# Shaping a minibinder for NADH pyrophosphatase

A leucine on a surface loop marks this site on NADH pyrophosphatase, offering a hydrophobic side chain among charged neighbours. Our starting point is a helical minibinder of 91 residues modelled against it.

Target sequence: MNFCSQCGKPVTQRIPEGDARLRYVCDHCSTIHYQNPNIVAGTVPVWGDQVLLCRRAIEPRLGYWTLPAGFMENGETVEQAAMRETLEEACARVRNLSLYTLINVPHISQVHIFYRAELIDLDFAAGQESLEVRLFDEADIPWSELAFRTVGRTLECFFADRRQQAYPVRSESVPPLSKPAQ

Starting binder: GRAERILDALFRIIQRLMREYRVLAARHRAENPPEEPDNPGVPPEERGRGWSPRFRQVIRQILAVNRAIQRVLRRNGLQHLLNEYIVRFSQ

Backbone model:
């Protein structure tokens, strides 16, 4: 953030009085700009033994496969966001959403939430943000081409849980990737 | 019938475009390695930055053919066959 959304002047980072964290503060109008984590919501859309995936048409991870998902918007429930993103990315309608994975990604200030869901029909297609949409058997899941670790983890859990015929709600975290220290 | 002939043609086009896409995408990823594999967030105005003109054109063409396929399937009540067409043309 470089500029105040209230008055257009530059912002600086400092700890405001009565706070414990750096915030962006406008020194002109005294507005404090809070930045909160974002929620990514999506589904594991199922048809029989197959799962619907989308190949991304946008950055980041262009061309990698993902579960249909995107950022929750103001005014939605998480279920509504998951259904909306499934419709937008795959033109797919789902029912019987059940909370499945909640995966924290604190190093990027995000929470990724996936619902198990049933496709209502096979009337799906690649949306504006997808190069392809298709159903995959477990054996054909493109593990090395999955866009995000949260998607990969959710699919791993899903197929393991399917073998056990039980889908407990899973709350997990993804640690930062190890990189050489600077 | 006519719808099936049109779908066959569109799927042959999409498969040809996808083959070219895979070559261009491999080159793009080699030149632009991802630094944040967990973050889906990129501002819309930054999406596609650094794409070559041909890469951008191929992606645009794929999206256009996808829309044409969807229109033909919907017009003819064949949406349930999409996955069968994908499998058939994914050799």
């Amino acid at each position: 953030m470089n500029f105040c959304s209230q008055c257009g002047k530059p912002v600086t980072q400092r700890i405001p009085e009565g706070d414990a964290r750096l915030r962006y503060v406008c020194d002109h109008c005294s507005t404090i700009h809070y930045q909160n984590p974002n929620i990514v919501a999506g589904t594991v859309p199922v048809w029989g033994d197959q799962v619907l995936l989308c190949r991304r048409a946008i950055e980041p991870r262009l061309g990698y496969w993902t579960l249909p998902a995107g950022f929750m918007e103001n005014g939605e429930t998480v279920e509504q966001a998951a259904m909306r993103e499934t419709l937008e990315e795959a033109c797919a309608r789902v029912r019987n959403l059940s909370l499945y994975t909640l995966i924290n990604v604190p190093h990027i200030s995000q929470v990724h939430i996936f619902y198990r869901a049933e496709l209502i029909d096979l009337d799906f297609a690649a949306g504006q943000e997808s190069l392809e949409v298709r159903l995959f058997d477990e054996a054909d899941i493109p593990w090395s081409e999955l866009a995000f670790r949260t998607v990969g983890r959710t699919l791993e859990c899903f197929f393991a849980d399917r073998r056990q015929q039980a889908y407990p709600v899973r709350s997990e975290s993804v640690p930062p990737l190890s990189k050489p220290a600077q | 019938g006519r719808a099936e002939r049109i779908l066959d043609a569109l799927f042959r086009i999409i498969q040809r475009l996808m083959r070219e896409y895979r070559v261009l995408a491999a080159r793009h990823r080699a030149e632009n390695p991802p630094e944040e594999p967990d973050n889906p967030g990129v501002p819309p105005e930054e999406r596609g930055r650094g794409w070559s003109p041909r890469f951008r054109q191929v992606i645009r063409q794929i999206l256009a053919v996808n829309r044409a396929i969807q229109r033909v399937l919907r017009r003819n009540g064949l949406q349930h066959l999409l996955n069968e067409y994908i499998v058939r043309f994914s050799q």

That leucine is target L62. The site also takes in a strand carrying target L131 and a patch around target H112 and F148, which a long binder loop reaches. All structures and outcomes here are predicted by a model, and none comes from an experiment. Each design makes one or two swaps in the current lead, the best binder so far, and is compared with it.

## Design 1: R22E

Binder R22, in helix 1, forms a salt bridge with target E132 but also lies near the positive charge of target R55.

With glutamate here, the design is expected to be a much stronger binder, and it becomes the current lead. E22 forms a salt bridge with R55, so the gain in this background plausibly comes from turning repulsion into attraction. Other contacts shift too, including a new backbone hydrogen bond between binder P37 and target R149.

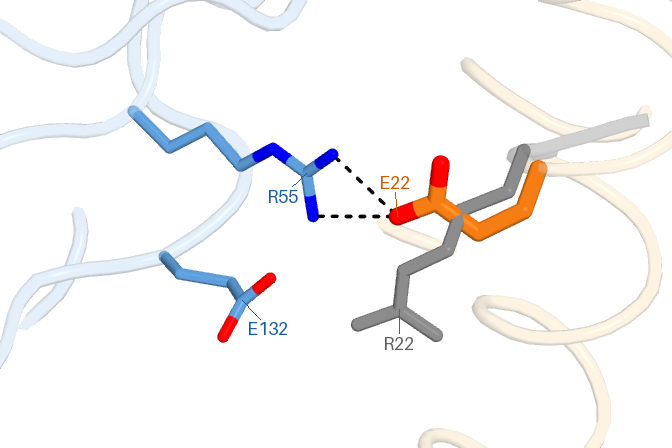
R22E is shown with the old side chain in gray, the new one in orange, and target R55 and E132 in blue. The close-ups each come from a single predicted structure, whose polar contacts are dashed; the description keeps to bonds found in a majority of the models.

## Design 2: R29G/W51H

In helix 1, binder R29 rests against target Y64 and hydrogen-bonds to the backbone of target L62. The binder's loop residue W51 touches target E59 and L62, with a hydrogen bond to E59.

The pair is expected to make a weaker binder and is set aside. G29 has no lasting contact, while H51 holds E59 but loses L62. Less coverage of that leucine may be the cost, and glycine may also loosen the helix.

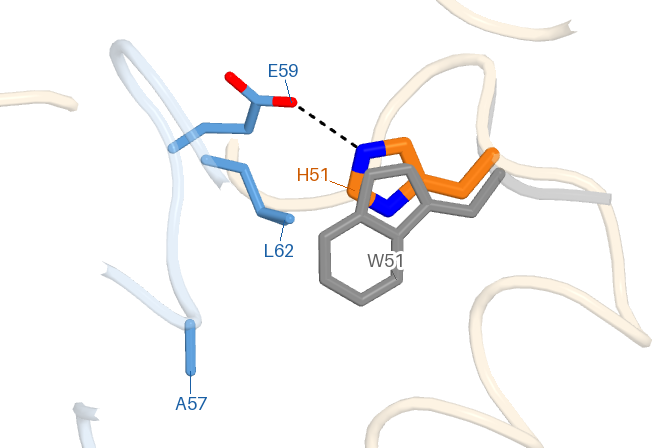
W51H is shown beside target A57, E59 and L62.

## Design 3: W51Y

This time binder W51, which lies across target E59 and L62, changes alone.

The tyrosine version is expected to be a weaker binder, so tryptophan stays. Y51 keeps both partners and the hydrogen bond, but binder H28 loses its bond to E59 and binder F55 comes away from L62. The larger indole ring may support the arrangement of its neighbours.

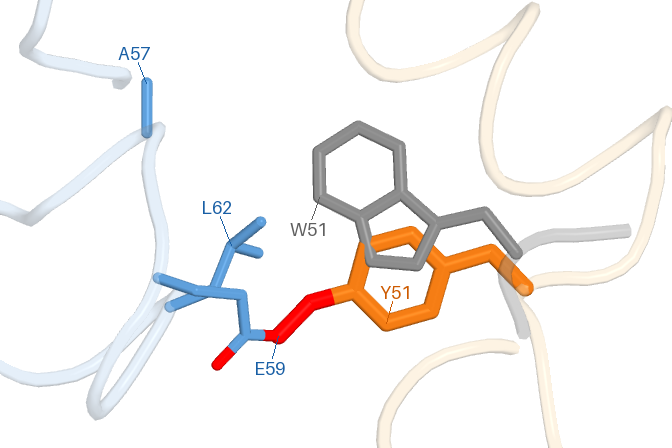
W51Y appears with target A57, E59 and L62.

## Design 4: Y21H/P40S

Binder Y21, in helix 1, leans on target L131. Binder P40, in the long loop, nestles among target V40, H112 and F148.

A much weaker binder is expected, and the current lead stands. The variant cannot be placed reliably on the target, so its contacts are unknown. Both swaps put smaller, more polar side chains against largely hydrophobic surfaces, and either could be responsible.

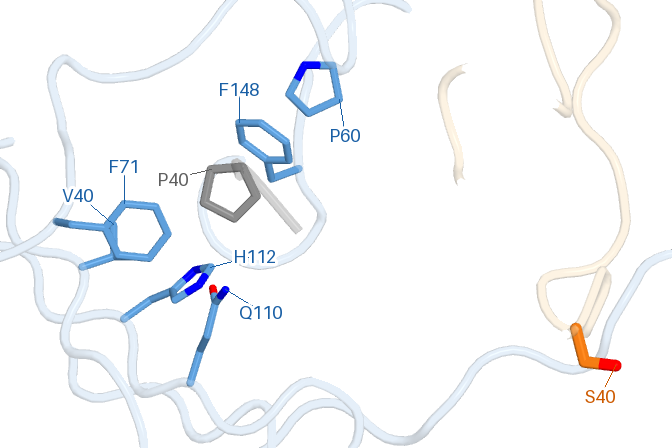
P40S, with the variant overlaid on the earlier design's pose, is shown among target V40, P60, F71, Q110, H112 and F148.

## Design 5: I14H/F55L

Binder I14, in helix 1, has no consistent target partner. Binder F55, in helix 3, presses against target L62.

This design is expected to be a stronger binder, and both swaps join the current lead. H14 hydrogen-bonds to the backbone of target L131, while L55 only grazes L62. Binder R47 and N66 gain hydrogen bonds to the backbones of target E59 and S130, respectively, and binder W51 reaches target I58. These additions may explain the gain, though neither swap can be credited alone.

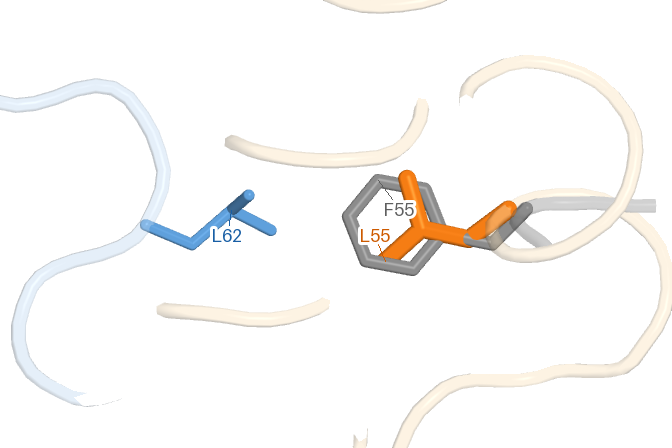
F55L is shown next to target L62.

## Design 6: R29M/N66E

Binder R29 lies against target Y64. From helix 3, binder N66 hydrogen-bonds to the backbone of target S130 and L131.

The result is expected to be a much weaker binder, and neither swap is kept. No dependable bound arrangement emerges. Glutamate lacks the hydrogen-bond donor of asparagine and could place a negative charge near backbone oxygens, although R29M may share the blame.

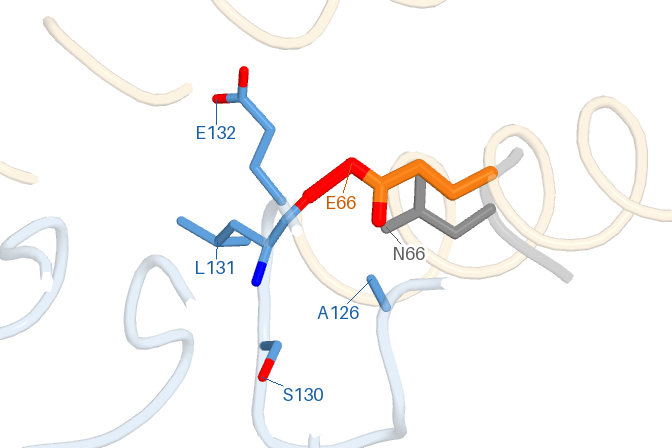
N66E is shown with target A126, S130, L131 and E132.

## Design 7: R47L

Binder R47, in helix 2, touches target I58, forms a salt bridge with target E129 and shares a backbone hydrogen bond with target E59.

Leucine is expected to give a weaker binder, so arginine remains. L47 still meets I58, but both polar interactions disappear. Hydrophobic contact alone seems unable to replace a side chain that combines a long carbon stem with a charged tip.

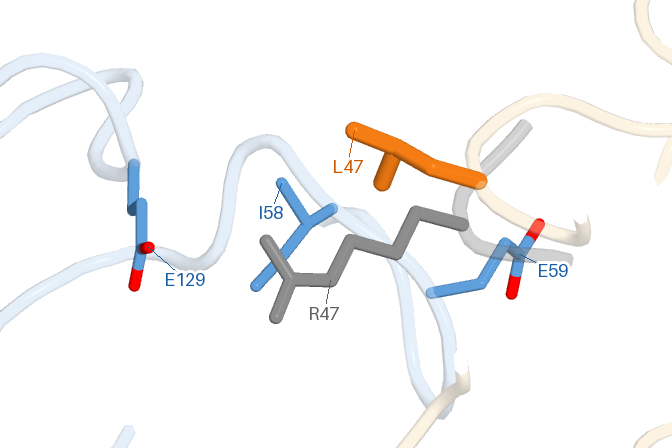
R47L appears beside target I58, E59 and E129.

## Design 8: L55I/I59V

These two binder residues sit about a turn apart in helix 3. L55 brushes target L62, and I59 sits firmly against it.

Conservative as they look, the swaps are expected to yield a much weaker binder and are dropped. I55 makes no stable contact, V59 still reaches L62, and binder H28 and R47 lose their hydrogen bonds to target E59. Altered branching and length may change how this whole target loop is seated.

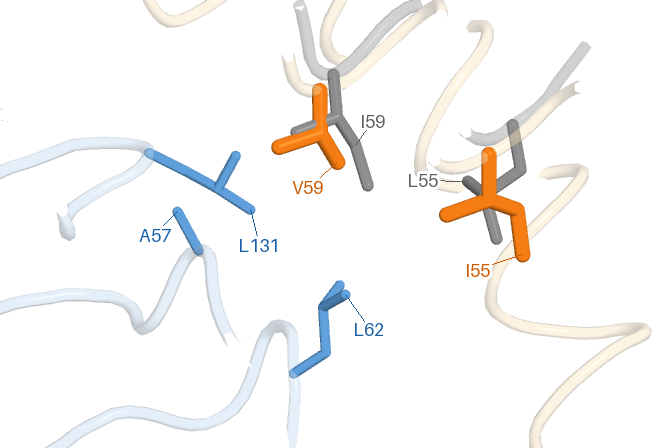
L55I and I59V are shown with target A57, L62 and L131.

## Design 9: V42A/L63E

The binder's loop residue V42 rests on target P60. Binder L63, in helix 3, skims target A57, G127, Q128 and S130.

This variant is expected to be a weaker binder than the current lead, which stays. A42 has only glancing contact with target E59 and P60, as does E63 with A57. Thinner packing is a likely cause, and the added charge may contribute.

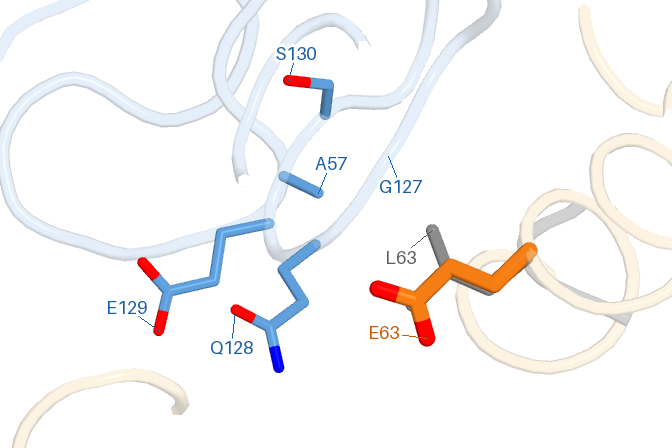
L63E is shown near target A57, G127, Q128, E129 and S130.

## Design 10: R74K

Binder R74, in helix 3, makes only faint contact with target C91.

Expected binding is about the same, and the swap is not carried forward. K74 has no regular partner on the target. Exchanging one positive side chain for another at the rim probably disturbs little.

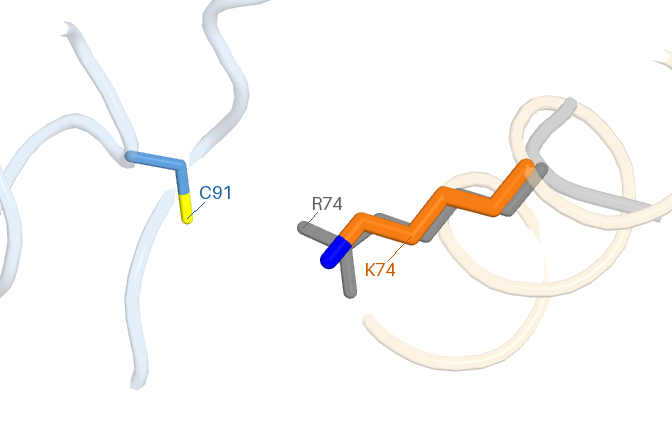
R74K appears with target C91.

## Design 11: P37L/P40Y

Both prolines belong to the binder's long loop. P37 touches target L177, and P40 meets target V40, H112 and F148.

The design is expected to be neither a stronger nor a weaker binder, so the prolines stay. L37 now contacts target P60 and R61. Y40 keeps the proline's partners, adds target A69 and hydrogen-bonds to target T66, while binder H28 loses its bond to target E59. Extra contacts need not add up to a predicted gain.

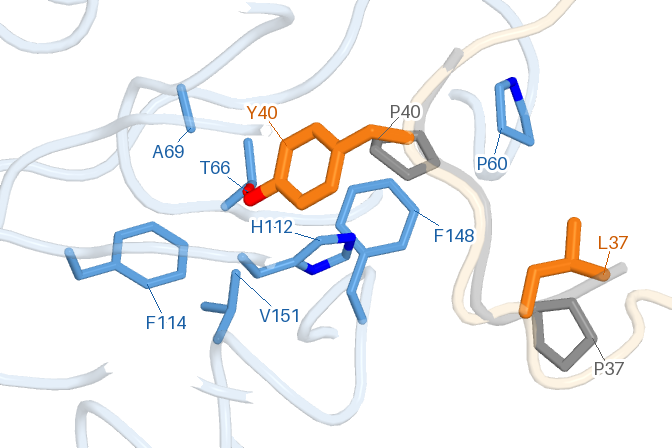
P37L and P40Y are shown among target P60, T66, A69, H112, F114, F148 and V151.

## Design 12: P40M/N83H

Binder P40 again starts against target V40, H112 and F148. Binder N83, in helix 4, touches target F124.

An equally strong binder is expected, more or less, and the current lead is unchanged. M40 occupies the same patch, while H83 contacts target L135 instead. Position 40 appears to accept several shapes, provided they offer nonpolar surface.

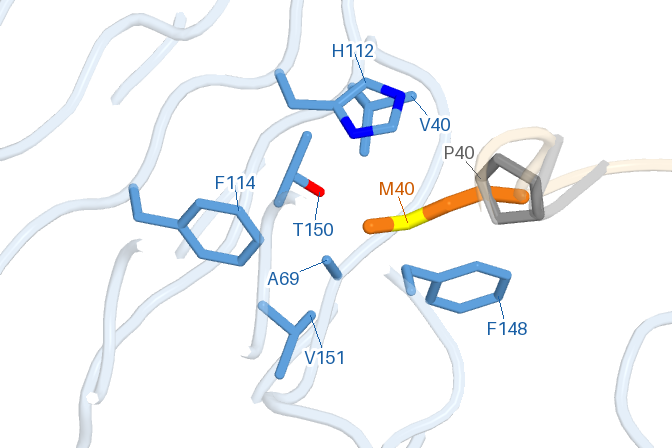
P40M is shown with target V40, A69, H112, F114, F148, T150 and V151.

## Design 13: Y21L/I86M

In the current lead, Y21 contacts target L62 and L131 and hydrogen-bonds to the backbone of target G63. Binder I86, in helix 4, lies against target R134.

Together these swaps are expected to make a stronger binder, which becomes the current lead. L21 retains only L131, and M86 meets target E132. Nearby, binder M18 gains contact with target R55 and L131, and binder A25 with L62. The smaller leucine may let helix 1 settle more snugly, but its effect cannot be separated from that of I86M.

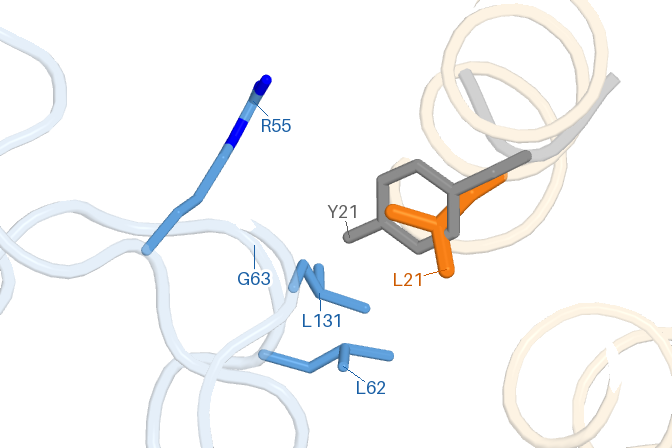
Y21L appears with target R55, L62, G63 and L131.

## Design 14: L63D/N66T

Binder L63 lightly touches target A57, Q128 and S130, while binder N66 hydrogen-bonds to the backbone of target S130 and L131.

The expectation is a weaker binder, so both swaps are discarded. D63 finds no lasting partner, and T66 merely brushes target A126 and L131. Binder H14 also loses its bond to L131. As N66E suggested, asparagine may have the reach and donor chemistry this backbone needs, though neither design changes it alone.

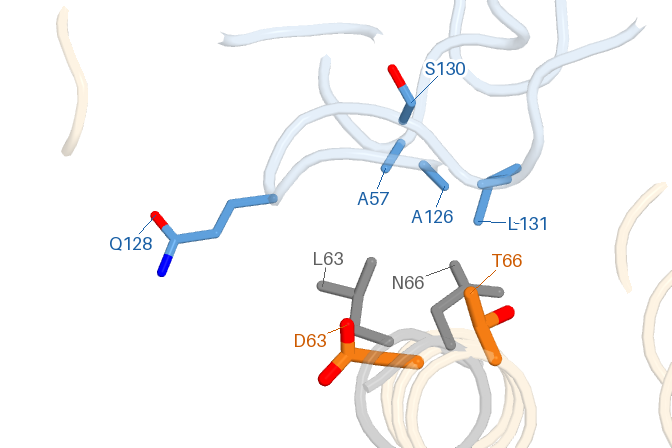
L63D and N66T are shown beside target A57, A126, Q128, S130 and L131.

## Design 15: E22R

Binder E22 forms a salt bridge with target R55, and this swap restores the starting arginine.

The design is expected to bind about as well as the current lead, which keeps E22. R22 again sits near the like charge of R55, so the contacts do not explain the tie. Given the large effect in design 1, the value of this charge pair may depend on the swaps made since.

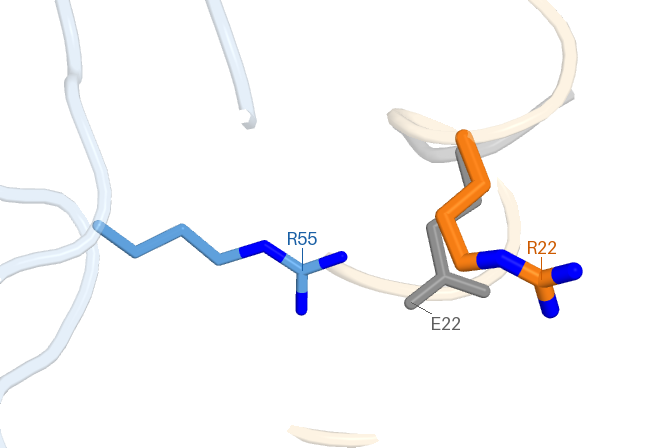
E22R is shown next to target R55.

## The final binder: I14H/Y21L/R22E/F55L/I86M

Design 13 is the best of the series. It is expected to be a much stronger binder than the start, and its interface is modelled with confidence.

Final sequence: GRAERILDALFRIHQRLMRELEVLAARHRAENPPEEPDNPGVPPEERGRGWSPRLRQVIRQILAVNRAIQRVLRRNGLQHLLNEYMVRFSQ

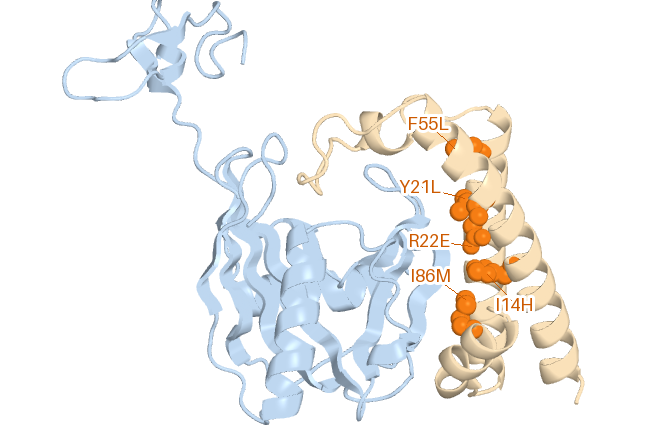
The final complex is shown with the target in pale blue, the binder in pale orange and the side chains that differ from the start as orange spheres.

## What this target wants from a binder

The predictions favor well-fitted hydrophobic cover for two target leucines. Binder A25, W51, L55 and I59 surround L62, while binder M18, L21 and I62 meet L131. At the patch around target H112 and F148, binder position 40 can be proline, methionine or tyrosine in the combinations tried.

They also favor specific polar partners. Binder H14 and N66 hydrogen-bond to the target backbone around L131, binder W51 bonds to target E59, and binder R47 pairs with target E129. Glutamate at binder position 22 complements target R55, although its predicted benefit depends on context.

The models disfavor tyrosine in place of binder W51 and leucine in place of R47. Paired swaps, where blame is less certain, also argue against reshaping binder positions 55 and 59, putting acids at 63 or 66, shortening N66, giving up R29 or V42, and placing smaller polar residues at 21 and 40.